Designing a minibinder against the acetyl-CoA carboxylase alpha subunit

The target is the acetyl-CoA carboxylase alpha subunit.

Target sequence: MAQFEPGHLHIQRAALQPNDFSYDINLHYEVLHDASRGKYVHFNVEGHINDKPFKDEFDLDKNEWYNFASSADHIARRNGLPTTSVLSLSMHSHYDACFEDIRDRIGAQSGDAVSAEHLDPHG

Starting binder sequence: DDDDEEELLEEVIEAFIIIGLRTYRRLKKAKDDPEERKKIKNEGYKLIGRLIKDAFPSLKDSKKRKKLLSVGKEIMEAVEKKANQ

The predicted pose of the binder on its target:
């Protein structure tokens, strides 16, 4: 089962029998801004595959993210996995939602973050 | 059945992408340490291999199995290539 909410993609499968396959994988992300690096995506990955836990935390700058996302999209298309949007790798909506959320946040936090006032113009 | 297998295939591929992201960044971080890069690469392949091996009993369609093997291999190859640049 995959579940998506803004900032969090969660992929999990419970074991149905004592020696069955299970996994629980969480991807948390934020788009941040650093005066020296500019915009970047901060990722937290954690979970387990059966009894093997893993955890890591890392950043990708804007160009690294787009290069990775483009490569992943290319791989999906080459293997006959349909995509309906730019940089989408998902035959399932959760991945598309995750990529679009990251893309929107990258755009909103550059010049658009300053422009967010007119998305919420309040008197 | 077939919808369940397609959902499993998609979820495992999403997991491959997450593992790929992690492996990519770790390889870039270890750019000056060939032995550490080898360990990082091997860990990535082991995680992907574990997912493939464990998914196969629930993923009976041979075309879906082949697709899973191909995507897992290609993600790791692309990650290695990109991290070496």
């Amino acid at each position: 089962m995959a579940q998506f909410e803004p900032g969090h993609l969660h992929i999990q499968r419970a074991a149905l029998q004592p020696n069955d396959f299970s996994y629980d994988i969480n991807l948390h992300y934020e788009v941040l801004h650093d005066a020296s690096r500019g915009k970047y995506v901060h990722f937290n990955v954690e979970g387990h595959i059966n009894d093997k836990p893993f955890k890591d935390e890392f950043d990708l700058d804007k160009n690294e993210w787009y290069n990775f996302a483009s490569s992943a999209d290319h791989i999906a298309r080459r293997n006959g996995l349909p995509t309906t949007s730019v940089l989408s790798l998902s035959m399932h909506s959760h991945y598309d939602a995750c990529f679009e959320d990251i893309r929107d946040r990258i755009g909103a936090q550059s010049g658009d973050a300053v422009s967010a006032e007119h998305l919420d113009p309040h008197g | 059945d077939d919808d369940d297998e397609e959902e499993l295939l998609e979820e495992v591929i999403e997991a491959f992408i997450i593992i790929g992201l992690r492996t990519y960044r770790r390889l870039k971080k270890a750019k000056d340490d060939p032995e550490e890069r080898k360990k990082i690469k091997n860990e990535g392949y082991k995680l992907i291999g574990r997912l493939i091996k464990d998914a196969f009993p629930s993923l009976k369609d041979s075309k879906k199995r082949k697709k899973l093997l191909s995507v897992g291999k290609e993600i790791m190859e692309a990650v290695e290539k990109k991290a070496n640049q």

Every structure and every change in binding described here is a computed prediction, with no measurement behind it.

Trial 1. With the starting binder as the template, meaning the best design so far, what follows from E11R, a charge reversal in helix 1?

Prediction: The variant ranks lower. In the template, Glu11 hydrogen-bonds to target Tyr23 and to the backbone of target Met1 and Ala2, while resting against Met1 and Ile11. A carboxylate accepts hydrogen bonds, whereas arginine is a longer, positive donor, so it probably suits this site poorly. The variant cannot be placed reliably on the target, leaving its own contacts unknown.

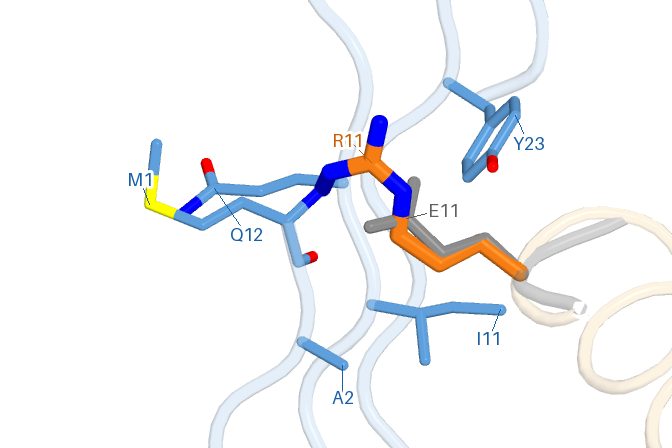
E11R near target Met1, Ala2, Ile11 and Tyr23, with the old side chain in gray, the new one in orange and target residues in blue. These views use one predicted model apiece and draw its polar contacts as dashes; a bond that most other predictions lack is treated as absent in the text.

Trial 2. How does the binder fare with A55E in helix 2?

Prediction: It ranks lower than the template. Binder Ala55 sets its methyl group against target Phe21. Glutamate would bring bulk and a charge to that aromatic ring, a plausible cost, although there is no dependable model of the new complex to confirm it.

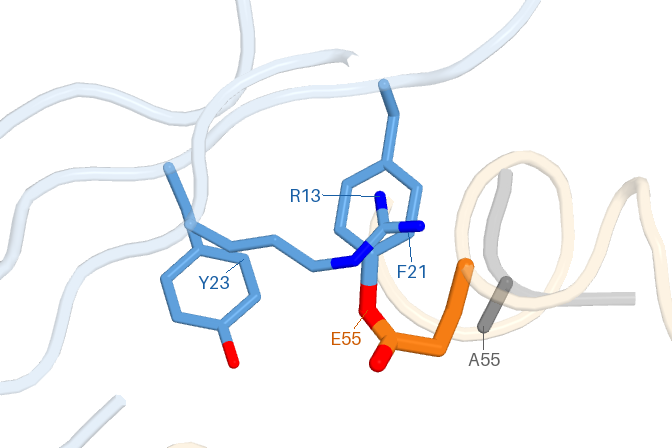
A55E with target Arg13, Phe21 and Tyr23.

Trial 3. What does K67W, which puts a large aromatic group in helix 3, do to the ranking?

Prediction: The ranking drops. Binder Lys67 lies against target Leu81, a contact that the flexible carbon chain of lysine can supply. Tryptophan is more hydrophobic, but its rigid rings may be harder to accommodate. How this variant sits on the target is uncertain.

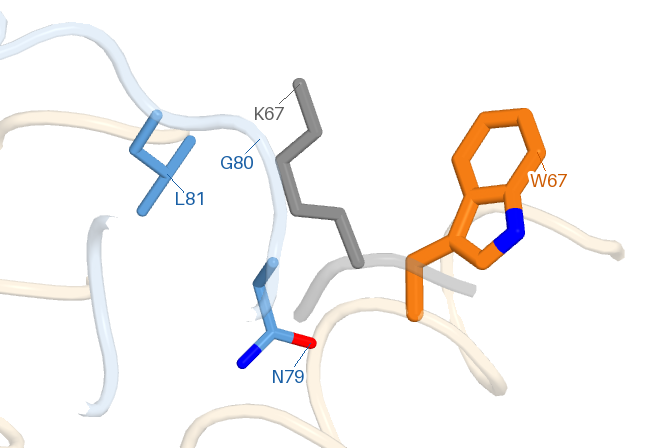
K67W, with the variant overlaid on the template's pose, near target Asn79, Gly80 and Leu81.

Trial 4. What happens when E11L and L21Y in helix 1 are combined with D54N in helix 2?

Prediction: The combination ranks far lower. Leucine cannot make the side-chain hydrogen bonds of binder Glu11. Binder Leu21 nestles among target Phe43, Phe58, Trp65 and Phe68, where tyrosine would need room for a ring and a polar hydroxyl. Binder Asp54 touches target Phe21 and hydrogen-bonds to Asn50, which asparagine could in principle also do. With no trustworthy structure and simultaneous mutations, the loss cannot be assigned to any one of them.

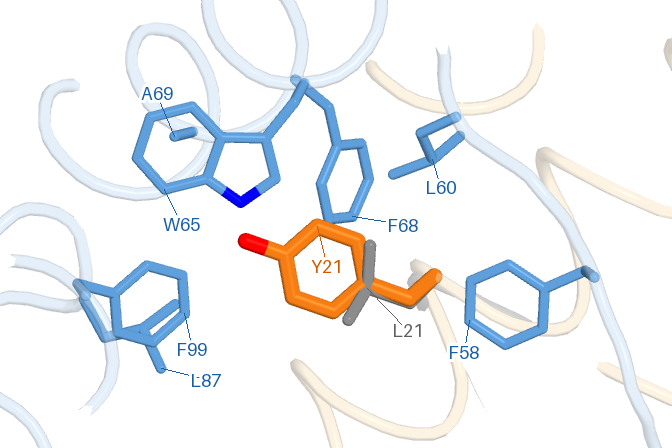
L21Y among target Phe58, Leu60, Trp65, Phe68 and Phe99.

Trial 5. Where does a design with V12A and I13L in helix 1 and E74K in helix 3 stand?

Prediction: It ranks below the template. Binder Val12 only grazes target Tyr23, and binder Ile13 leans on target Leu81. Binder Glu74 lies against target Ile75, forms a salt bridge with Arg78 and hydrogen-bonds to Asn79. Lysine would face that arginine with a like charge, which could explain the loss, but the mutations are not separated and the new binding geometry is unresolved.

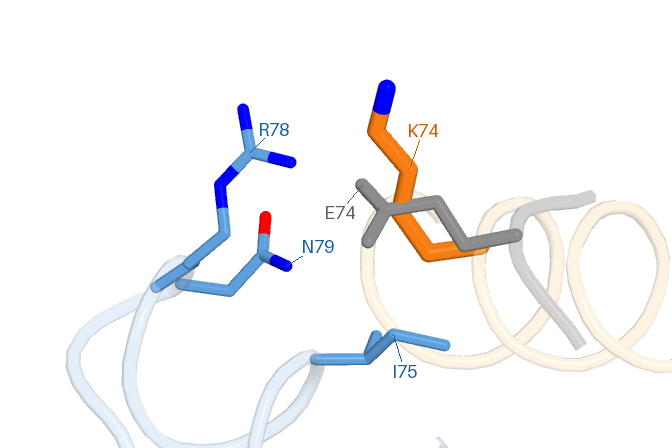
E74K beside target Ile75, Arg78 and Asn79.

Trial 6. What is the effect of A55G, which removes a methyl group from helix 2?

Prediction: Glycine ranks lower here. It has no side chain to replace the contact of binder Ala55 with target Phe21, and it tends to loosen helices. No reliable complex is available to distinguish these causes. Taken with A55E, the result suggests that this template prefers a small nonpolar side chain at position 55.

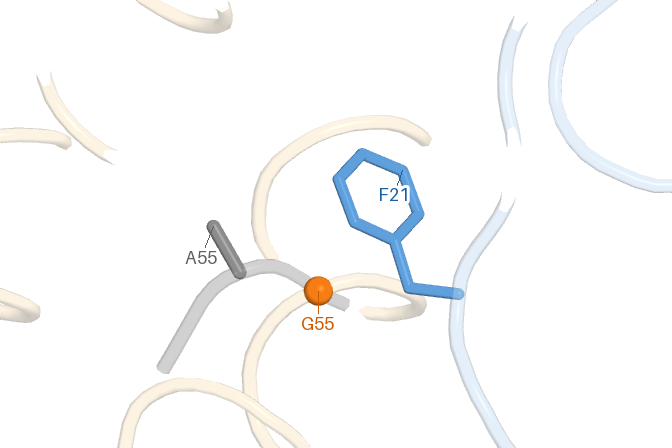
A55G next to target Phe21.

Trial 7. How does K82T, near the end of helix 3, compare with the template?

Prediction: The mutation lowers the rank. Binder Lys82 makes only glancing contact with target Asn67 and Ser71, and the variant's placement is uncertain, so the contacts do not explain the result. One possibility is that threonine, which branches close to the backbone, supports the helix less well.

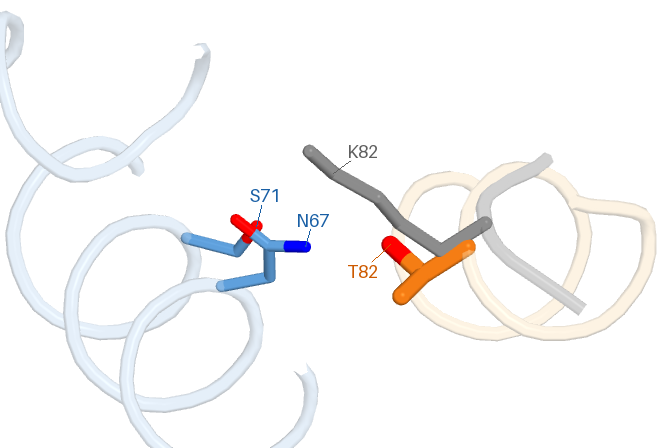
K82T with target Asn67 and Ser71.

Trial 8. What comes of R22Q, which exchanges a charge for a neutral amide in helix 1?

Prediction: This design ranks lower. Binder Arg22 lies along target Asp56 and Phe58 and forms a salt bridge with the aspartate. Glutamine is shorter and cannot make that ion pair. This is the likely cost, though its actual contacts cannot be modelled with confidence.

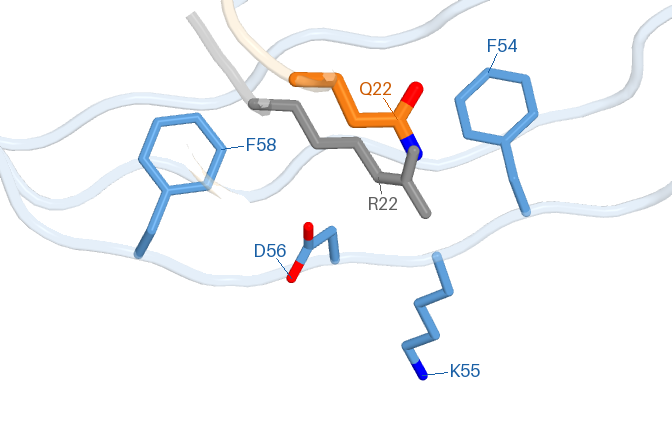
R22Q near target Phe54, Lys55, Asp56 and Phe58.

Trial 9. How do E11N in helix 1 and S70R and E74R in helix 3 perform together?

Prediction: Together they rank lower, and the starting binder remains the template. Asparagine shortens and neutralizes binder residue 11, which hydrogen-bonds to target Met1, Ala2 and Tyr23. Binder Ser70 and Glu74 both hydrogen-bond to target Asn79, and replacing them with arginines would also take away the acidic partner of target Arg78. Any of these could matter, and no clear bound arrangement emerges to decide among them.

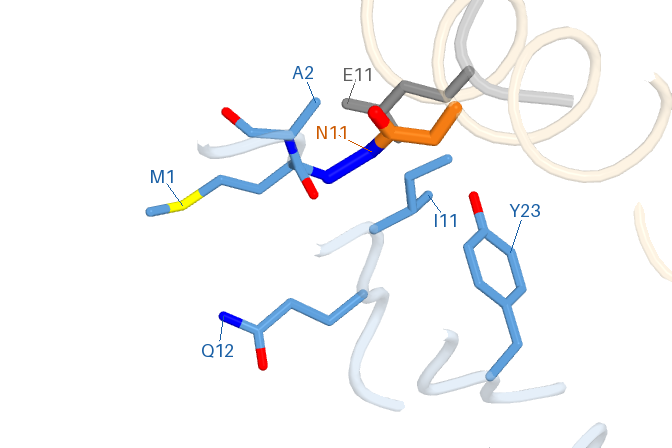
E11N beside target Met1, Ala2, Ile11 and Tyr23.

Trial 10. What happens when D54G removes a side chain from helix 2?

Prediction: The variant ranks far higher and becomes the template. Binder Asp54 touches target Phe21 and hydrogen-bonds to Asn50, whereas Gly54 merely brushes Phe21. Binder Ala55 also loses its contact with that ring, while binder Glu14 gains a hydrogen bond to the backbone of target Tyr95. These contacts do not readily account for so large a gain. Perhaps the aspartate costs more to strip of water than its hydrogen bond repays, or its removal lets helix 1 settle better.

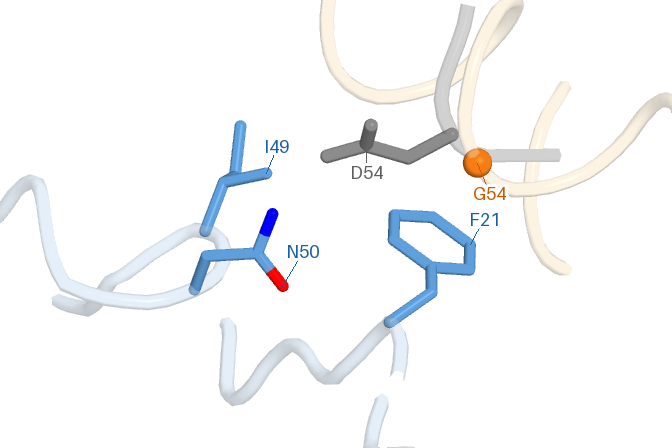
D54G with target Phe21, Ile49 and Asn50.

Trial 11. On the template carrying D54G, what does S58K in helix 2 do?

Prediction: It ranks higher and is carried forward. Binder Ser58 hardly reaches target Arg13 in this template. The longer Lys58 lies against target Arg13 and Phe21 and forms a salt bridge with Asp20, which seems to outweigh having the positive Arg13 close by. Elsewhere, binder Val12 gains contact with target Tyr23, and target Phe21 regains binder Ala55 while losing binder Leu51.

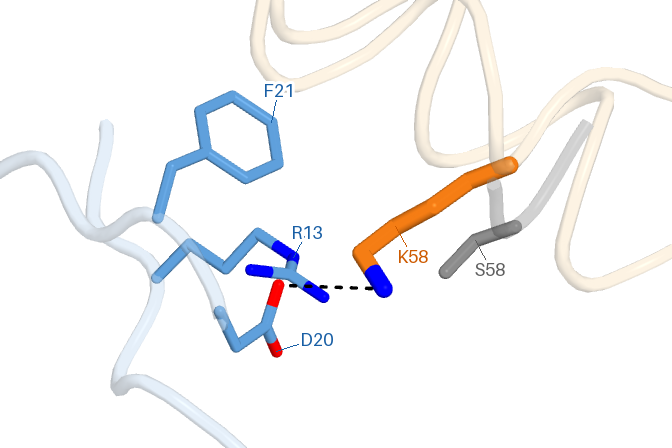
S58K among target Arg13, Asp20 and Phe21.

Trial 12. With D54G and S58K in place, how does I75M in helix 3 rank?

Prediction: It ranks about the same, so the template is unchanged. The binder's Ile75 touches the target's Ile75, and methionine keeps that contact while also reaching target Phe68 and Ala72. The wider reach brings no clear predicted benefit, possibly because holding a flexible side chain still offsets the extra packing.

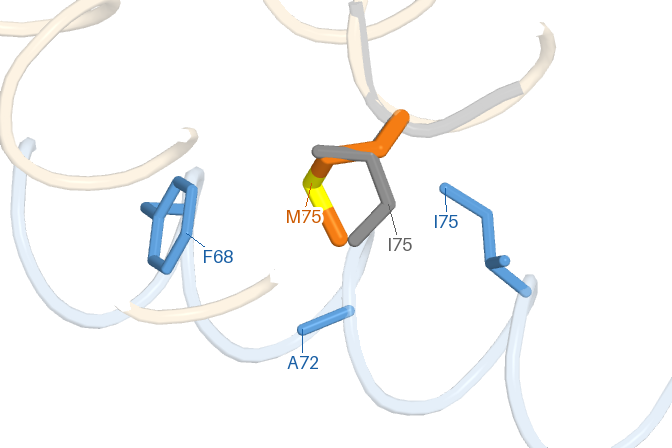
Binder mutation I75M with target Phe68, Ala72 and Ile75.

Trial 13. What results from K28R, an exchange of positive side chains in helix 1?

Prediction: The ranking is essentially unchanged, and lysine stays. Both Lys28 and Arg28 of the binder rest against target Glu64 and form a salt bridge with it. Either positive group appears able to serve this site.

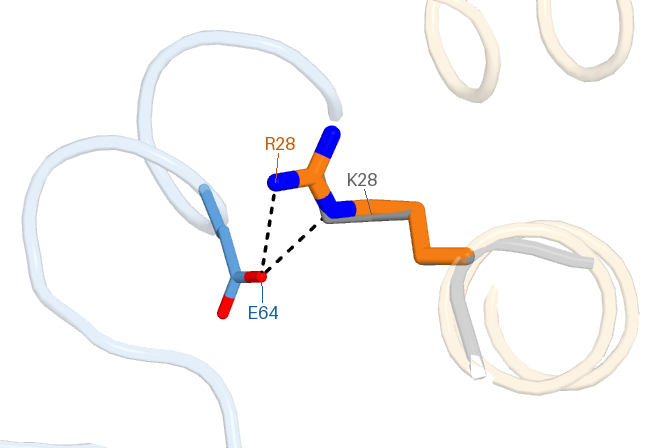
K28R beside target Glu64.

Trial 14. Where does K82L in helix 3 leave the design?

Prediction: It ranks about level with the template and is not adopted. In this template, binder Lys82 touches target Asn67 and hydrogen-bonds to it. Leucine keeps only the packing, and binder Tyr24 loses its hydrogen bond to the backbone of target Glu64. These bonds may contribute little, or leucine may compensate by favoring a helix more than the threonine tried on the earlier template.

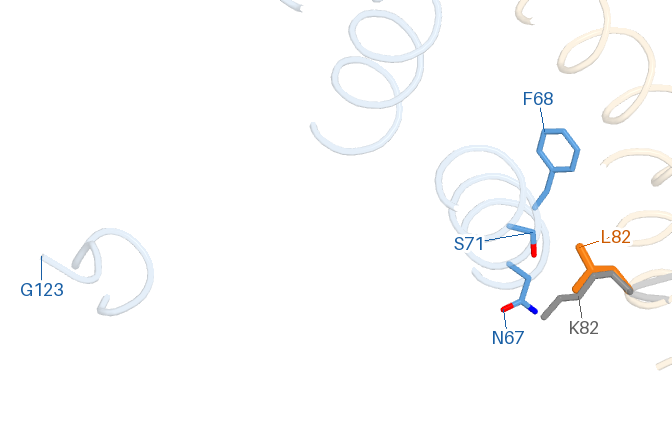
K82L near target Asn67, Phe68 and Ser71.

Trial 15. What is the outcome of placing aromatic residues in helix 3 through E74F, I75F and K82Y?

Prediction: The design ranks far lower. Binder Phe74 meets target Ile75, Ala76 and Leu87, but gives up the glutamate's salt bridge to Arg78 and hydrogen bond to Asn79. Binder residue 75 shifts from target Ile75 to Ala72, and binder Tyr82 finds no lasting partner in place of target Asn67. Helix 1 suffers too: binder Ile13, Ile17 and Leu21 lose target Leu81, Phe99 and Leu27, respectively. The added bulk may disturb the seating of the whole binder, though no single mutation can be blamed.

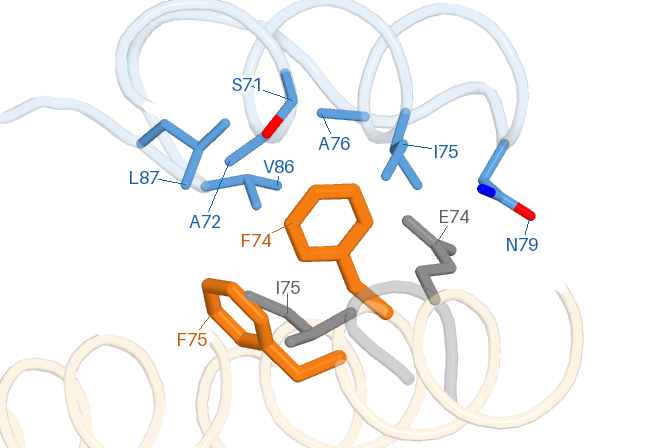
E74F and I75F with target Ala72, Ile75, Ala76, Asn79 and Leu87.

Trial 16. How does the binder respond to E11D, which shortens an acidic side chain in helix 1?

Prediction: Its rank scarcely moves, and the template keeps Glu11. Binder Asp11 retains the packing and backbone hydrogen bond with target Met1, but loses the contact with target Ile11 and the hydrogen bond to Tyr23. Binder Glu10 picks up target Pro82. Since every variant with arginine, leucine or asparagine here ranks lower, charge may matter more than length, although the latter two come with other mutations.

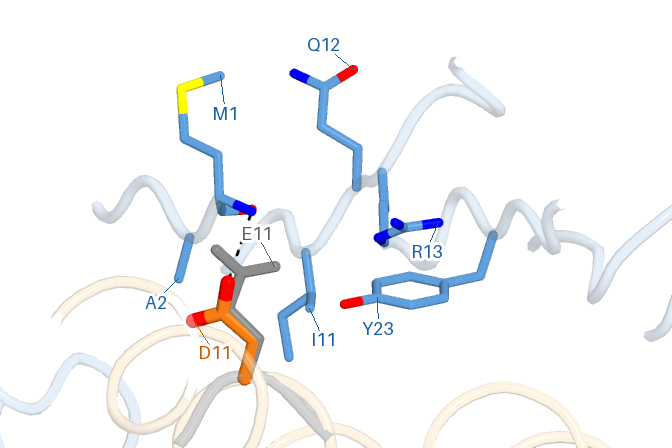
E11D near target Met1, Ala2, Ile11 and Tyr23.

Trial 17. What does L21F, a larger hydrophobic residue in helix 1, do to the ranking?

Prediction: Phenylalanine ranks lower. Binder Leu21 fits among target Leu27, Phe43, Phe58, Trp65 and Phe68. The new ring keeps the last three but trades Leu27 and Phe43 for Leu60, Ala69 and Phe99. Binder Glu10 and Lys82 gain target Met91 and Phe68, respectively, yet binder Val12 loses target Tyr23, and binder Glu14 loses its packing and backbone hydrogen bond with target His94. The pocket seems to accept a ring only by shifting other contacts, which would also fit the result for the combination containing L21Y.

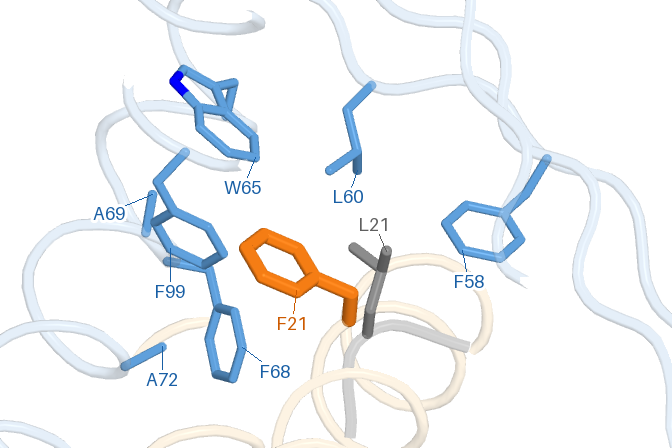
L21F among target Phe58, Leu60, Trp65, Phe68, Ala69 and Phe99.

Trial 18. How does a design combining L9Y and E11D in helix 1 with K82L in helix 3 fare?

Prediction: It ranks higher, and all three mutations are kept. Binder Leu9 has no persistent target contact, whereas Tyr9 lies against target Leu81 and hydrogen-bonds to the backbone of Asn79. Binder Asp11 now hydrogen-bonds to target Tyr23 and the backbone of Met1 and Ala2, and also touches Ile11. Binder Leu82 rests on target Asn67 without lysine's hydrogen bond. Binder Glu7 gains target Met1 and binder Glu14 gains target Ile11 and Ser93, while binder Val12 and Leu51 lose target Tyr23 and binder Ala55 loses target Phe21. Because E11D and K82L are each neutral alone, L9Y is a plausible source of the gain, but it is not tested separately and the mutations may act together.

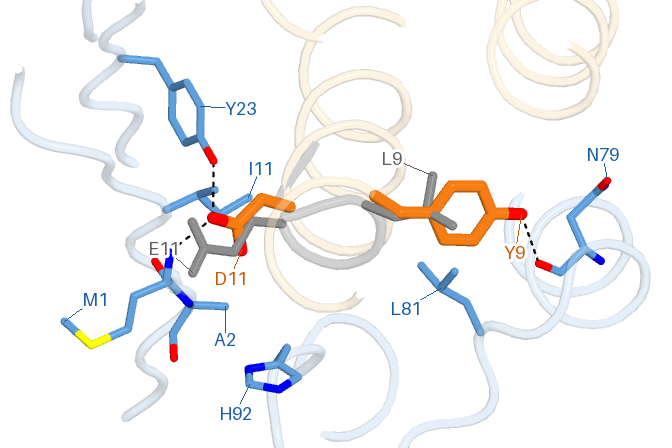
E11D and L9Y with target Met1, Ala2, Tyr23, Asn79 and Leu81.

The best design overall comes from trial 18. It carries L9Y, E11D, D54G, S58K and K82L, ranks far higher than the starting binder, and has a confidently predicted interface.

Final binder sequence: DDDDEEELYEDVIEAFIIIGLRTYRRLKKAKDDPEERKKIKNEGYKLIGRLIKGAFPKLKDSKKRKKLLSVGKEIMEAVEKLANQ

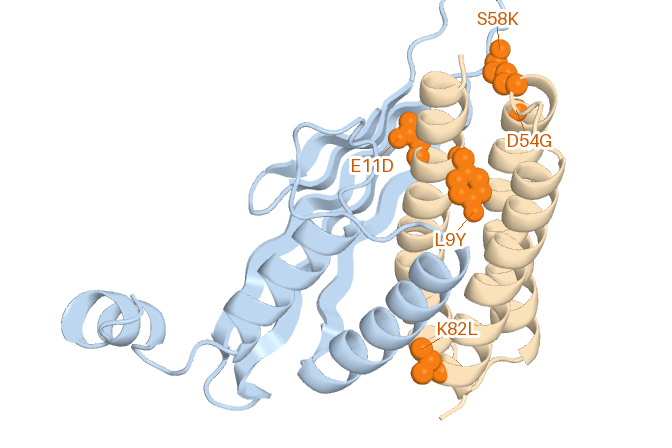
The whole final complex, with the target in pale blue, the binder in pale orange and side chains that differ from the start as orange spheres.

The predictions favor a binder whose helix 1 carries the hydrophobic center of the interface. Binder Ile17 meets target Phe68, Ala72, Tyr95 and Phe99, binder Ile18 meets target Ile25, Leu27 and Val45, and binder Leu21 fills a largely aromatic pocket, where it ranks above phenylalanine. Beside this center, an acidic side chain of either length is favored at binder position 11, and binder Glu14 hydrogen-bonds to the backbone of target His94 and Tyr95. Tyrosine at binder position 9 extends the interface in the best combination.

Around the edge, the predictions favor complementary charges: binder Arg22 with target Asp56, lysine or arginine at binder position 28 with target Glu64, binder Lys58 with target Asp20, and probably binder Glu74 with target Arg78. Near target Phe21 they favor small binder residues, glycine at 54 and alanine at 55. Binder position 75 accepts isoleucine or methionine, and 82 accepts lysine or leucine. They disfavor a positive charge at binder position 11, a neutral amide at 22, tryptophan at 67, threonine at 82, and aromatic bulk at 21 or clustered along helix 3.